Client: The target is ribosome hibernation promoting factor from Myxococcia, possibly a single domain of it.

Target sequence: MNIAITFRQMETTEAVKSYATEKVAKIQKFLRQPMKAQVTLSVQKTLHFAEVEVHSGSEHFHAHEQSEDMYASIDRVIDKLERQVRETKSAERSSRKGADRASQHLLPDVED

Starting minibinder: SEVEQVRREILENARSLKASGVSPELEAAIERMEEKVEAGDTSVEILDELAEGGKSERDKRLHDRLAFVAKLLRELRRAAQ

Here is the predicted structure of the unmutated complex.
Amino acid sequence: MNIAITFRQMETTEAVKSYATEKVAKIQKFLRQPMKAQVTLSVQKTLHFAEVEVHSGSEHFHAHEQSEDMYASIDRVIDKLERQVRETKSAERSSRKGADRASQHLLPDVED
Amino acid sequence: SEVEQVRREILENARSLKASGVSPELEAAIERMEEKVEAGDTSVEILDELAEGGKSERDKRLHDRLAFVAKLLRELRRAAQ
Repeated sequence: MNIAITFRQMETTEAVKSYATEKVAKIQKFLRQPMKAQVTLSVQKTLHFAEVEVHSGSEHFHAHEQSEDMYASIDRVIDKLERQVRETKSAERSSRKGADRASQHLLPDVED
Repeated sequence: SEVEQVRREILENARSLKASGVSPELEAAIERMEEKVEAGDTSVEILDELAEGGKSERDKRLHDRLAFVAKLLRELRRAAQ
């Protein structure tokens, strides 16, 4: 599993980085394939944003949250992401089969 | 410095925890921790007091946060050596 934390428009803090890493790592237990996670943390005025993107095999999940407290935003975004993973798994049987068919004919998404 | 940075992060987490809505017992324990940390105390008794104040909390988010603060307190003690 691989977790990358990016700070935008704010100073990097080891405590926030450590907390975000530990919380995101817990998502792996709901995924069958090793995950790669991209976490973006940012601040604008008093609003703290947390965005997480997860790739695992062919699966892709994305969530974002905001609040006046970075630790709260991290907690909320992880809860939201966990819910998405659970909901996608329960619906995955038919969606996944359809997505597999569609992806077989996909054109390059880079400028074509 | 490393000590000052860790102390700052502990105090930031303390404010975050209190803002999230905690029991009066846990709030008092957090405030005692803040006072000791601000005074430069790095003793293990701070960890014990915080654990006791949070002992009755059933909220999983609070549990995760308290475990993280305990980790920071241990880092503070290490960095002060």

Consultant: Every structure and binding effect here comes from a prediction model, not a laboratory measurement.

Client: The binder's Asn13 hydrogen-bonds to and rests against the target's Tyr71. Do you estimate that N13A strengthens, weakens or preserves binding?

Consultant: Strengthens it greatly, by this estimate, so it becomes the baseline. Ala13 keeps the packing without the hydrogen bond, and the binder's Ser16 now touches that ring too. A small side chain probably lets helix 1 settle against it.

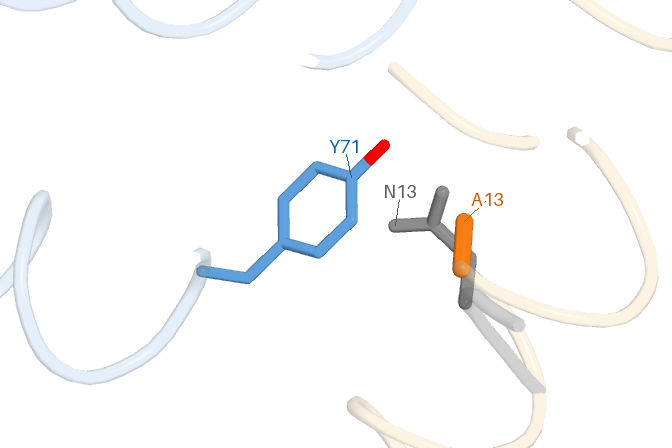
N13A beside the target's Tyr71, with the old side chain gray, the new one orange and target residues blue. Each close-up shows one of several predicted models, with close polar atoms joined by dashes; the text follows the consensus of the predictions, so the two can differ.

Client: The binder's Arg15 forms a salt bridge with target Asp69, and its Asp64 with target Lys23 and Lys26. Is R15N+D64G predicted to bind more tightly than the baseline?

Consultant: No, far less tightly. Asn15 finds no steady partner, Gly64 only grazes target Tyr19, and binder Arg61 loses target Asp75 and Asp79. Removing complementary charges probably hurts, though neither substitution is isolated.

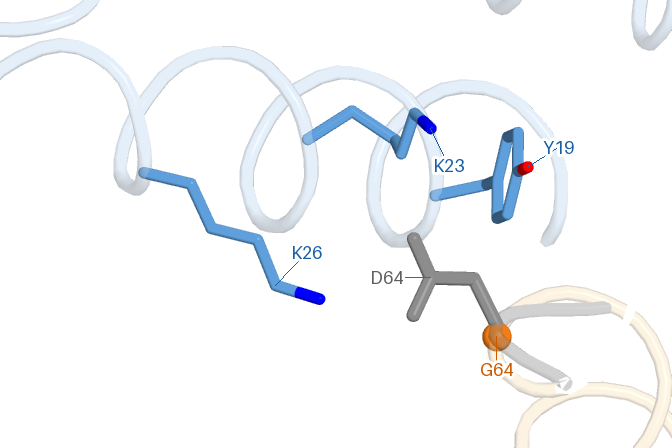
D64G with the target's Tyr19, Lys23 and Lys26.

Client: In binder helix 4, Lys60 has no steady contact and Leu72 rests on target Ala15. Is K60D+L72A a help, a hindrance or neither?

Consultant: A major hindrance, in the prediction, with no reliable placement on the target. Lost nonpolar contact or the reversed charge could be responsible.

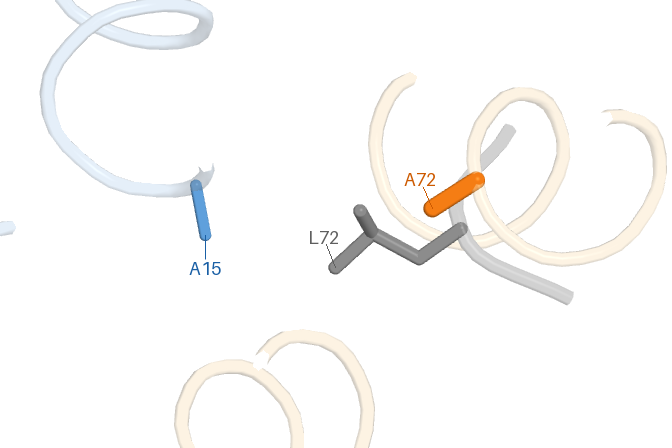
L72A with the target's Ala15.

Client: Binder Ala13 touches target Tyr71, while binder Arg61 lies against target Asp75 and pairs with Asp79. Tighter or looser binding after A13I+R61E?

Consultant: Much looser, as modelled, and the binding position becomes uncertain. Glutamate might repel the target's aspartates, or isoleucine might crowd its tyrosine.

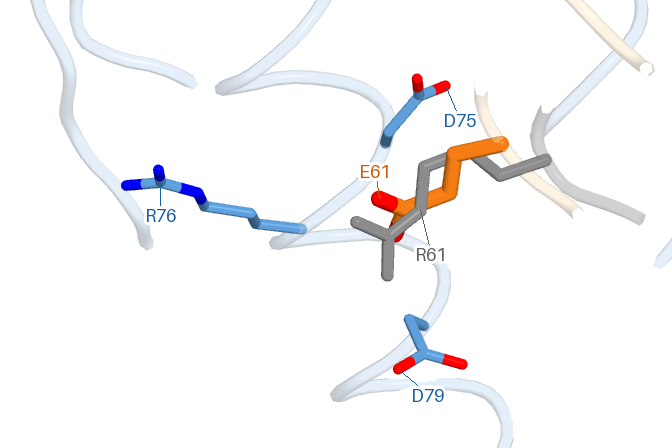
R61E with the target's Asp75, Arg76 and Asp79.

Client: A19R+R61H replaces that same arginine, plus the binder's Ala19, which has no steady contact. What is your estimate for binding?

Consultant: Stronger, by this estimate, and both substitutions enter the baseline. Arg19 pairs with target Asp69. His61 hydrogen-bonds to target Lys23 and Asp79 and lies against Asp75 and Asp79. Binder Lys60 gains salt bridges to target Asp79 and Glu82, and binder Arg65 a hydrogen bond to target Tyr19. Histidine can both donate and accept hydrogen bonds, which may suit this mixed-charge patch, but the credit belongs to the pair.

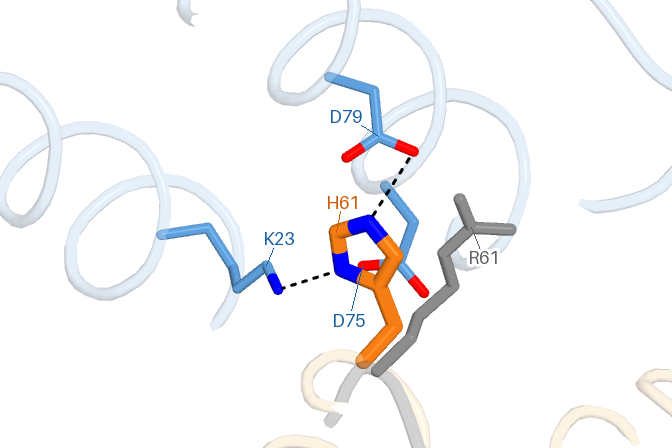
R61H with the target's Lys23, Asp75 and Asp79.

Client: Besides that hydrogen bond, binder Arg65 sits against the target's Tyr19 and Tyr71 and pairs with Asp75. Does R65F bind more tightly than the baseline?

Consultant: No, it is predicted to bind far less tightly, with no dependable pose. A ring might suit the tyrosines, but it cannot supply arginine's charge or hydrogen bonding, which this site seems to need.

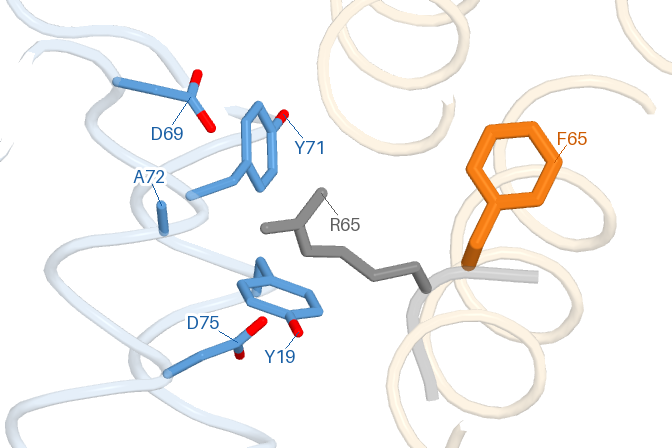
R65F laid onto the baseline's pose, with the target's Tyr19, Asp69, Tyr71, Ala72 and Asp75.

Client: Binder Arg19 pairs with target Asp69, and binder Phe68 nestles among target Ala15, Ser18, Tyr19 and Tyr71. Your verdict on R19E+F68V?

Consultant: A predicted hindrance. Glu19 has no steady partner, and Val68 reaches only the tyrosines. Binder Glu9 loses its hydrogen bond to target Ala15's backbone, and binder Lys71 its salt bridge to target Glu22. Reversed charge and a less filled site could each contribute.

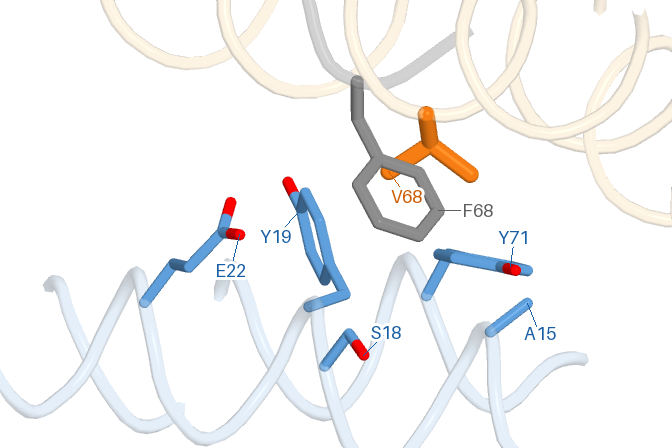
F68V with the target's Ala15, Ser18, Tyr19, Glu22 and Tyr71.

Client: Binder Ser16 hydrogen-bonds to target Asp69 and touches Tyr71. Tighter or looser after S16W?

Consultant: Far looser, as computed. Tryptophan contacts target His48, Asp69 and Tyr71, but serine's hydrogen bond goes. So do binder Glu9's hydrogen bond, Ala13's packing and Arg19's salt bridge, suggesting that the bulk displaces helix 1.

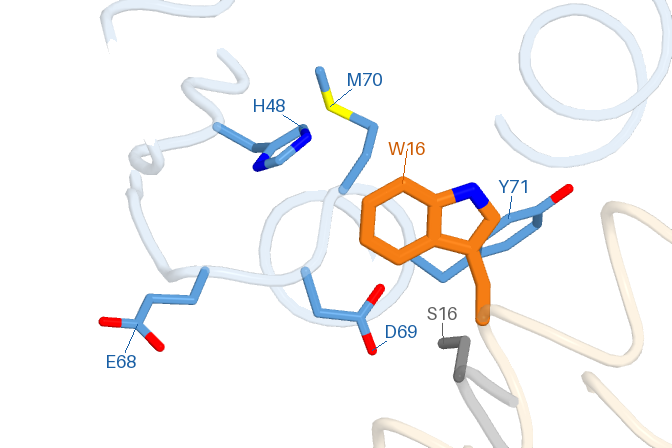
S16W with the target's His48, Glu68, Asp69, Met70 and Tyr71.

Client: Binder His61 links target Lys23 and Asp79, and binder Leu72 covers target Ala15. Would you expect H61Y+L72V to strengthen, weaken or preserve binding?

Consultant: Weaken it greatly, by this estimate. Tyr61 keeps the target's aspartates but loses Lys23, and Val72 has no steady contact. Binder Arg65 and Lys71 lose their hydrogen bonds to target Tyr19 and Ser18. A longer ring and a shorter aliphatic group may together unsettle helix 4.

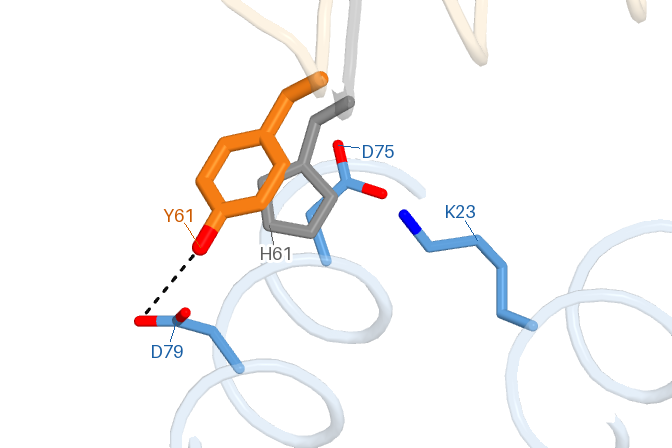
H61Y with the target's Lys23, Asp75 and Asp79.

Client: F68H changes the binder ring lying among target Ala15, Ser18 and the tyrosines. Does it bind more tightly than the baseline?

Consultant: No, about as tightly in the prediction, so Phe68 stays. Histidine still rests against target Ala15, Tyr19 and Tyr71, and hydrogen-bonds to Tyr71 and the Ala15 backbone. These bonds may compensate for a smaller, more polar ring.

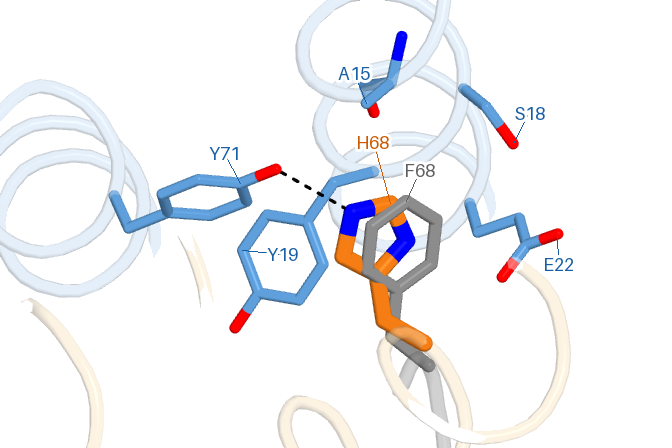
F68H with the target's Ala15, Ser18, Tyr19, Glu22 and Tyr71.

Client: Binder Leu72 rests on target Ala15. Is L72I a help, a hindrance or neither?

Consultant: A hindrance, as modelled. Isoleucine only brushes that alanine, and binder Glu9 loses its hydrogen bond there while gaining contact with target Thr13. The side chains are isomers, so shape probably matters: leucine branches farther from the backbone.

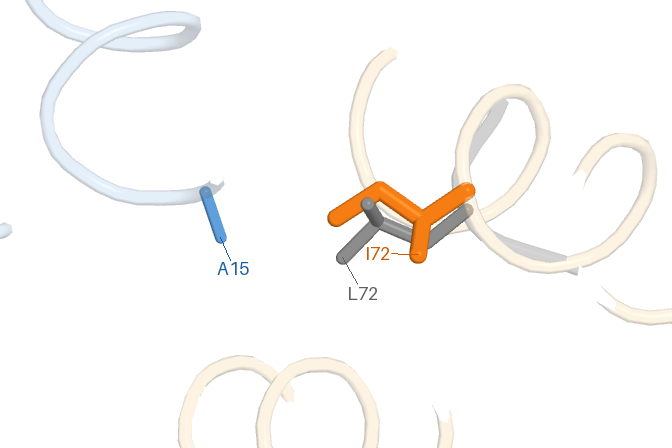
L72I with the target's Ala15.

Client: Binder Glu9 touches target Ala15 and bonds to its backbone, while binder His61 bonds to target Lys23 and Asp79. Tighter or looser after E9K+H61T?

Consultant: Much looser, by prediction, with no trustworthy arrangement of the complex. Lysine cannot accept a backbone hydrogen bond, and threonine may be too short to span histidine's partners. Either could matter.

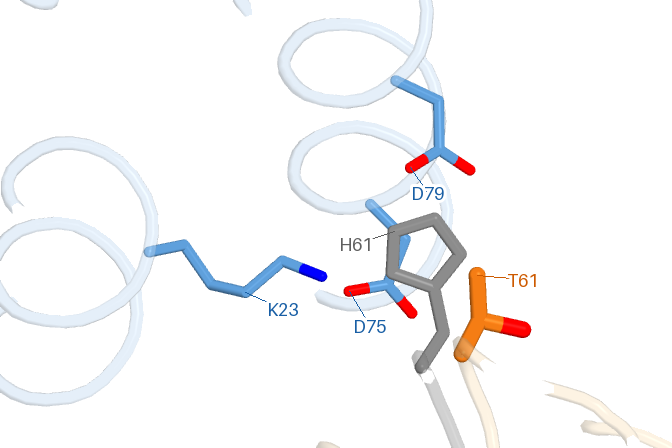
H61T with the target's Lys23, Asp75 and Asp79.

Client: E9Q+K60R alters that glutamate on target Ala15, plus binder Lys60, which pairs with target Asp79 and Glu82 near the like-charged Arg86. Your estimate for binding?

Consultant: Greatly weakened, by this estimate. Gln9 touches the alanine without the hydrogen bond, Arg60 has no steady contact, and binder His61 loses its hydrogen bonds. Keeping similar size or charge seems insufficient, though this variant cannot divide the blame.

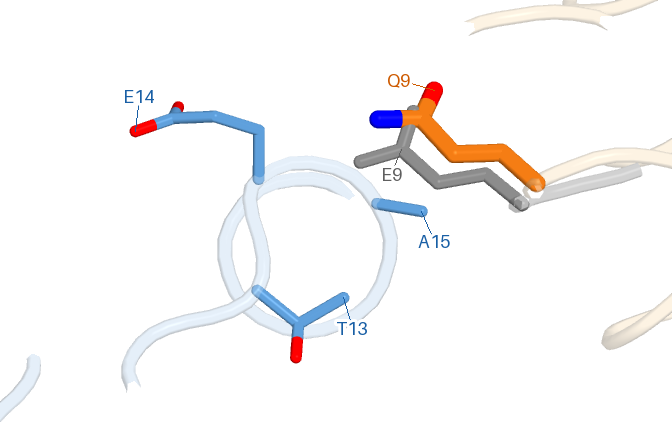
E9Q with the target's Thr13, Glu14 and Ala15.

Client: Binder His61 links target Lys23 and Asp79, and binder Asp64 pairs with Lys23 and Lys26. Is H61R+D64K expected to bind more tightly than the baseline?

Consultant: No, far less tightly. Arg61 pairs with target Asp79, but Lys64 finds no steady partner, and binder Lys60 loses its salt bridges. Earlier baselines accommodate Arg61, so I suspect repulsion between Lys64 and the target's lysines, though it is not tested alone.

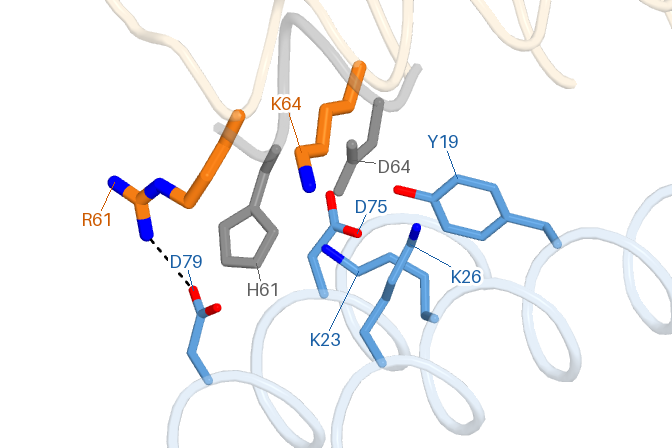
H61R+D64K with the target's Tyr19, Lys23, Lys26, Asp75 and Asp79.

Client: Binder Ala13 sits against target Tyr71. What is your verdict on A13W?

Consultant: A predicted hindrance. Tryptophan still touches that tyrosine, but binder Phe68 no longer does, and binder Lys71 loses its hydrogen bond to target Ser18. The large ring may keep its neighbours from seating properly.

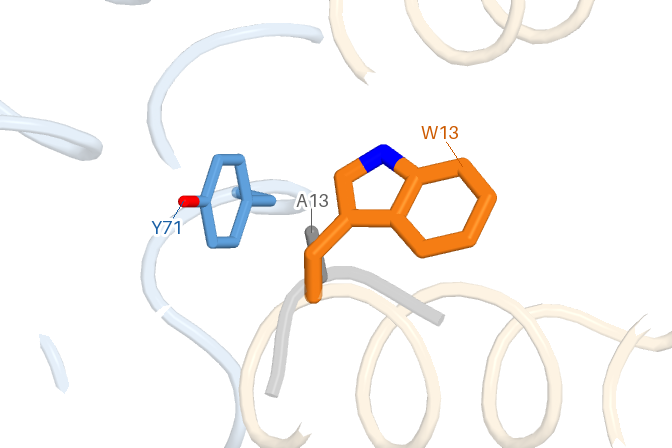
A13W with the target's Tyr71.

Client: Binder Arg19 pairs with target Asp69, and binder Arg65 engages the target's tyrosines and Asp75. Tighter or looser after R19K+R65Y?

Consultant: Far looser, as computed, and no convincing pose emerges. Lysine keeps the charge at position 19, whereas tyrosine removes it at 65. Given R65F, the latter is the likelier cause, though lysine may contribute.

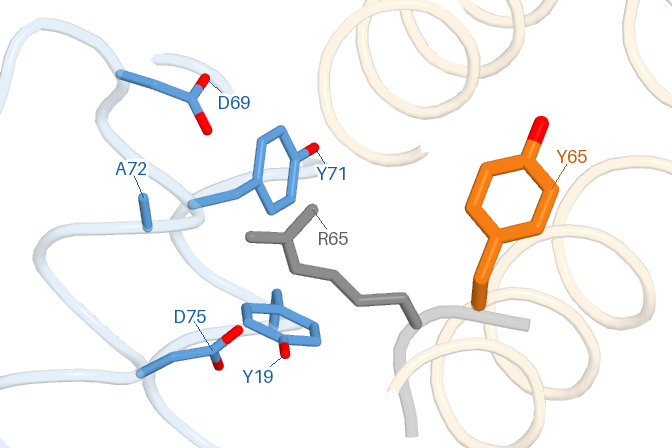
R65Y laid onto the baseline's pose, with the target's Tyr19, Asp69, Tyr71, Ala72 and Asp75.

Client: Binder Asp64 pairs with target Lys23 and Lys26, and binder Phe68 contacts target Ala15, Ser18 and the tyrosines. Does D64E+F68Y strengthen, weaken or preserve binding?

Consultant: Weakens it greatly, by this estimate. Glu64 keeps the salt bridges, and Tyr68 bonds to target Ala15's backbone but leaves Tyr71. Binder Lys60 loses target Asp79, while binder Arg65 and Lys71 lose hydrogen bonds. Both replacements are longer, which may shift helix 4.

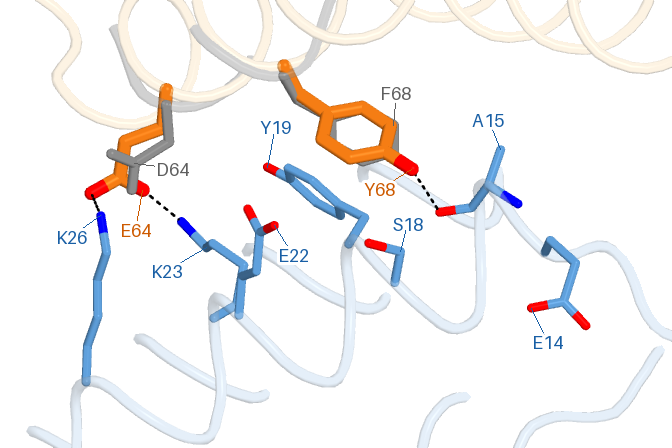
D64E+F68Y with the target's Glu14, Ala15, Ser18, Tyr19, Glu22, Lys23 and Lys26.

Client: Binder Glu9 touches target Ala15 and hydrogen-bonds to its backbone. Does E9Q alone bind more tightly than the baseline?

Consultant: No, far less tightly in the prediction. Glutamine keeps the touch but loses the bond, and binder Ala13's packing and Lys60's salt bridges also go. Target Ala15 lies near the start of a helix, where exposed backbone NH groups probably favor a carboxylate. The local contacts do not explain the distant losses.

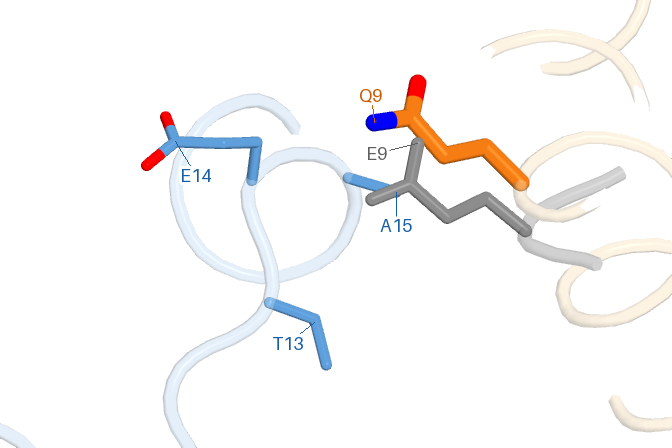
E9Q with the target's Thr13, Glu14 and Ala15.

Client: Which design comes out best overall?

Consultant: The one carrying N13A+A19R+R61H, with a confidently modelled interface and far stronger predicted binding than the start.

Its sequence: SEVEQVRREILEAARSLKRSGVSPELEAAIERMEEKVEAGDTSVEILDELAEGGKSERDKHLHDRLAFVAKLLRELRRAAQ

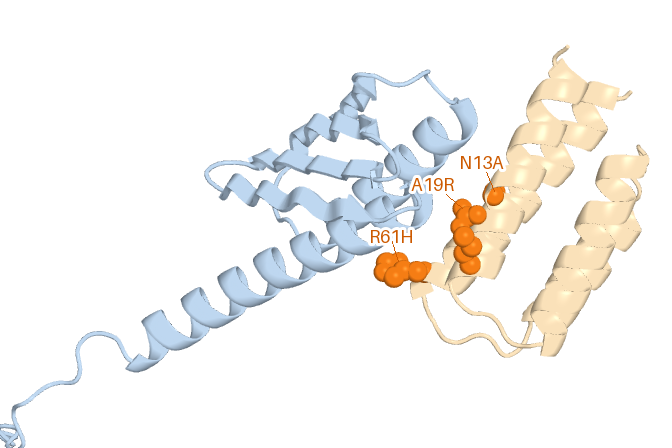
The final complex, with the target pale blue, the binder pale orange and side chains that differ from the start as orange spheres.

Client: What does this target want from a binder?

Consultant: The predictions favor close-fitting side chains on binder helices 1 and 4. On helix 1, that means Glu9 at target Ala15's backbone, small Ala13 and Ser16 against target Tyr71, and Arg19 facing target Asp69.

On helix 4, they favor Arg65 between the target's tyrosines and Asp75, a compact ring such as phenylalanine or histidine at 68, and Leu72 on target Ala15. Around these, Lys60 meets target Asp79 and Glu82, His61 links Lys23 and Asp79, and Asp64 faces Lys23 and Lys26. Support for positions 19, 60, 61 and 64 comes from paired substitutions, and binder Lys71, which meets target Ser18 and Glu22, is never varied.

They disfavor bulk at binder positions 13 and 16, aromatics at 65, beta-branching at 72 and losing the acid at 9. Charge reversals along the interface also fare poorly, and even conservative substitutions can cost predicted binding.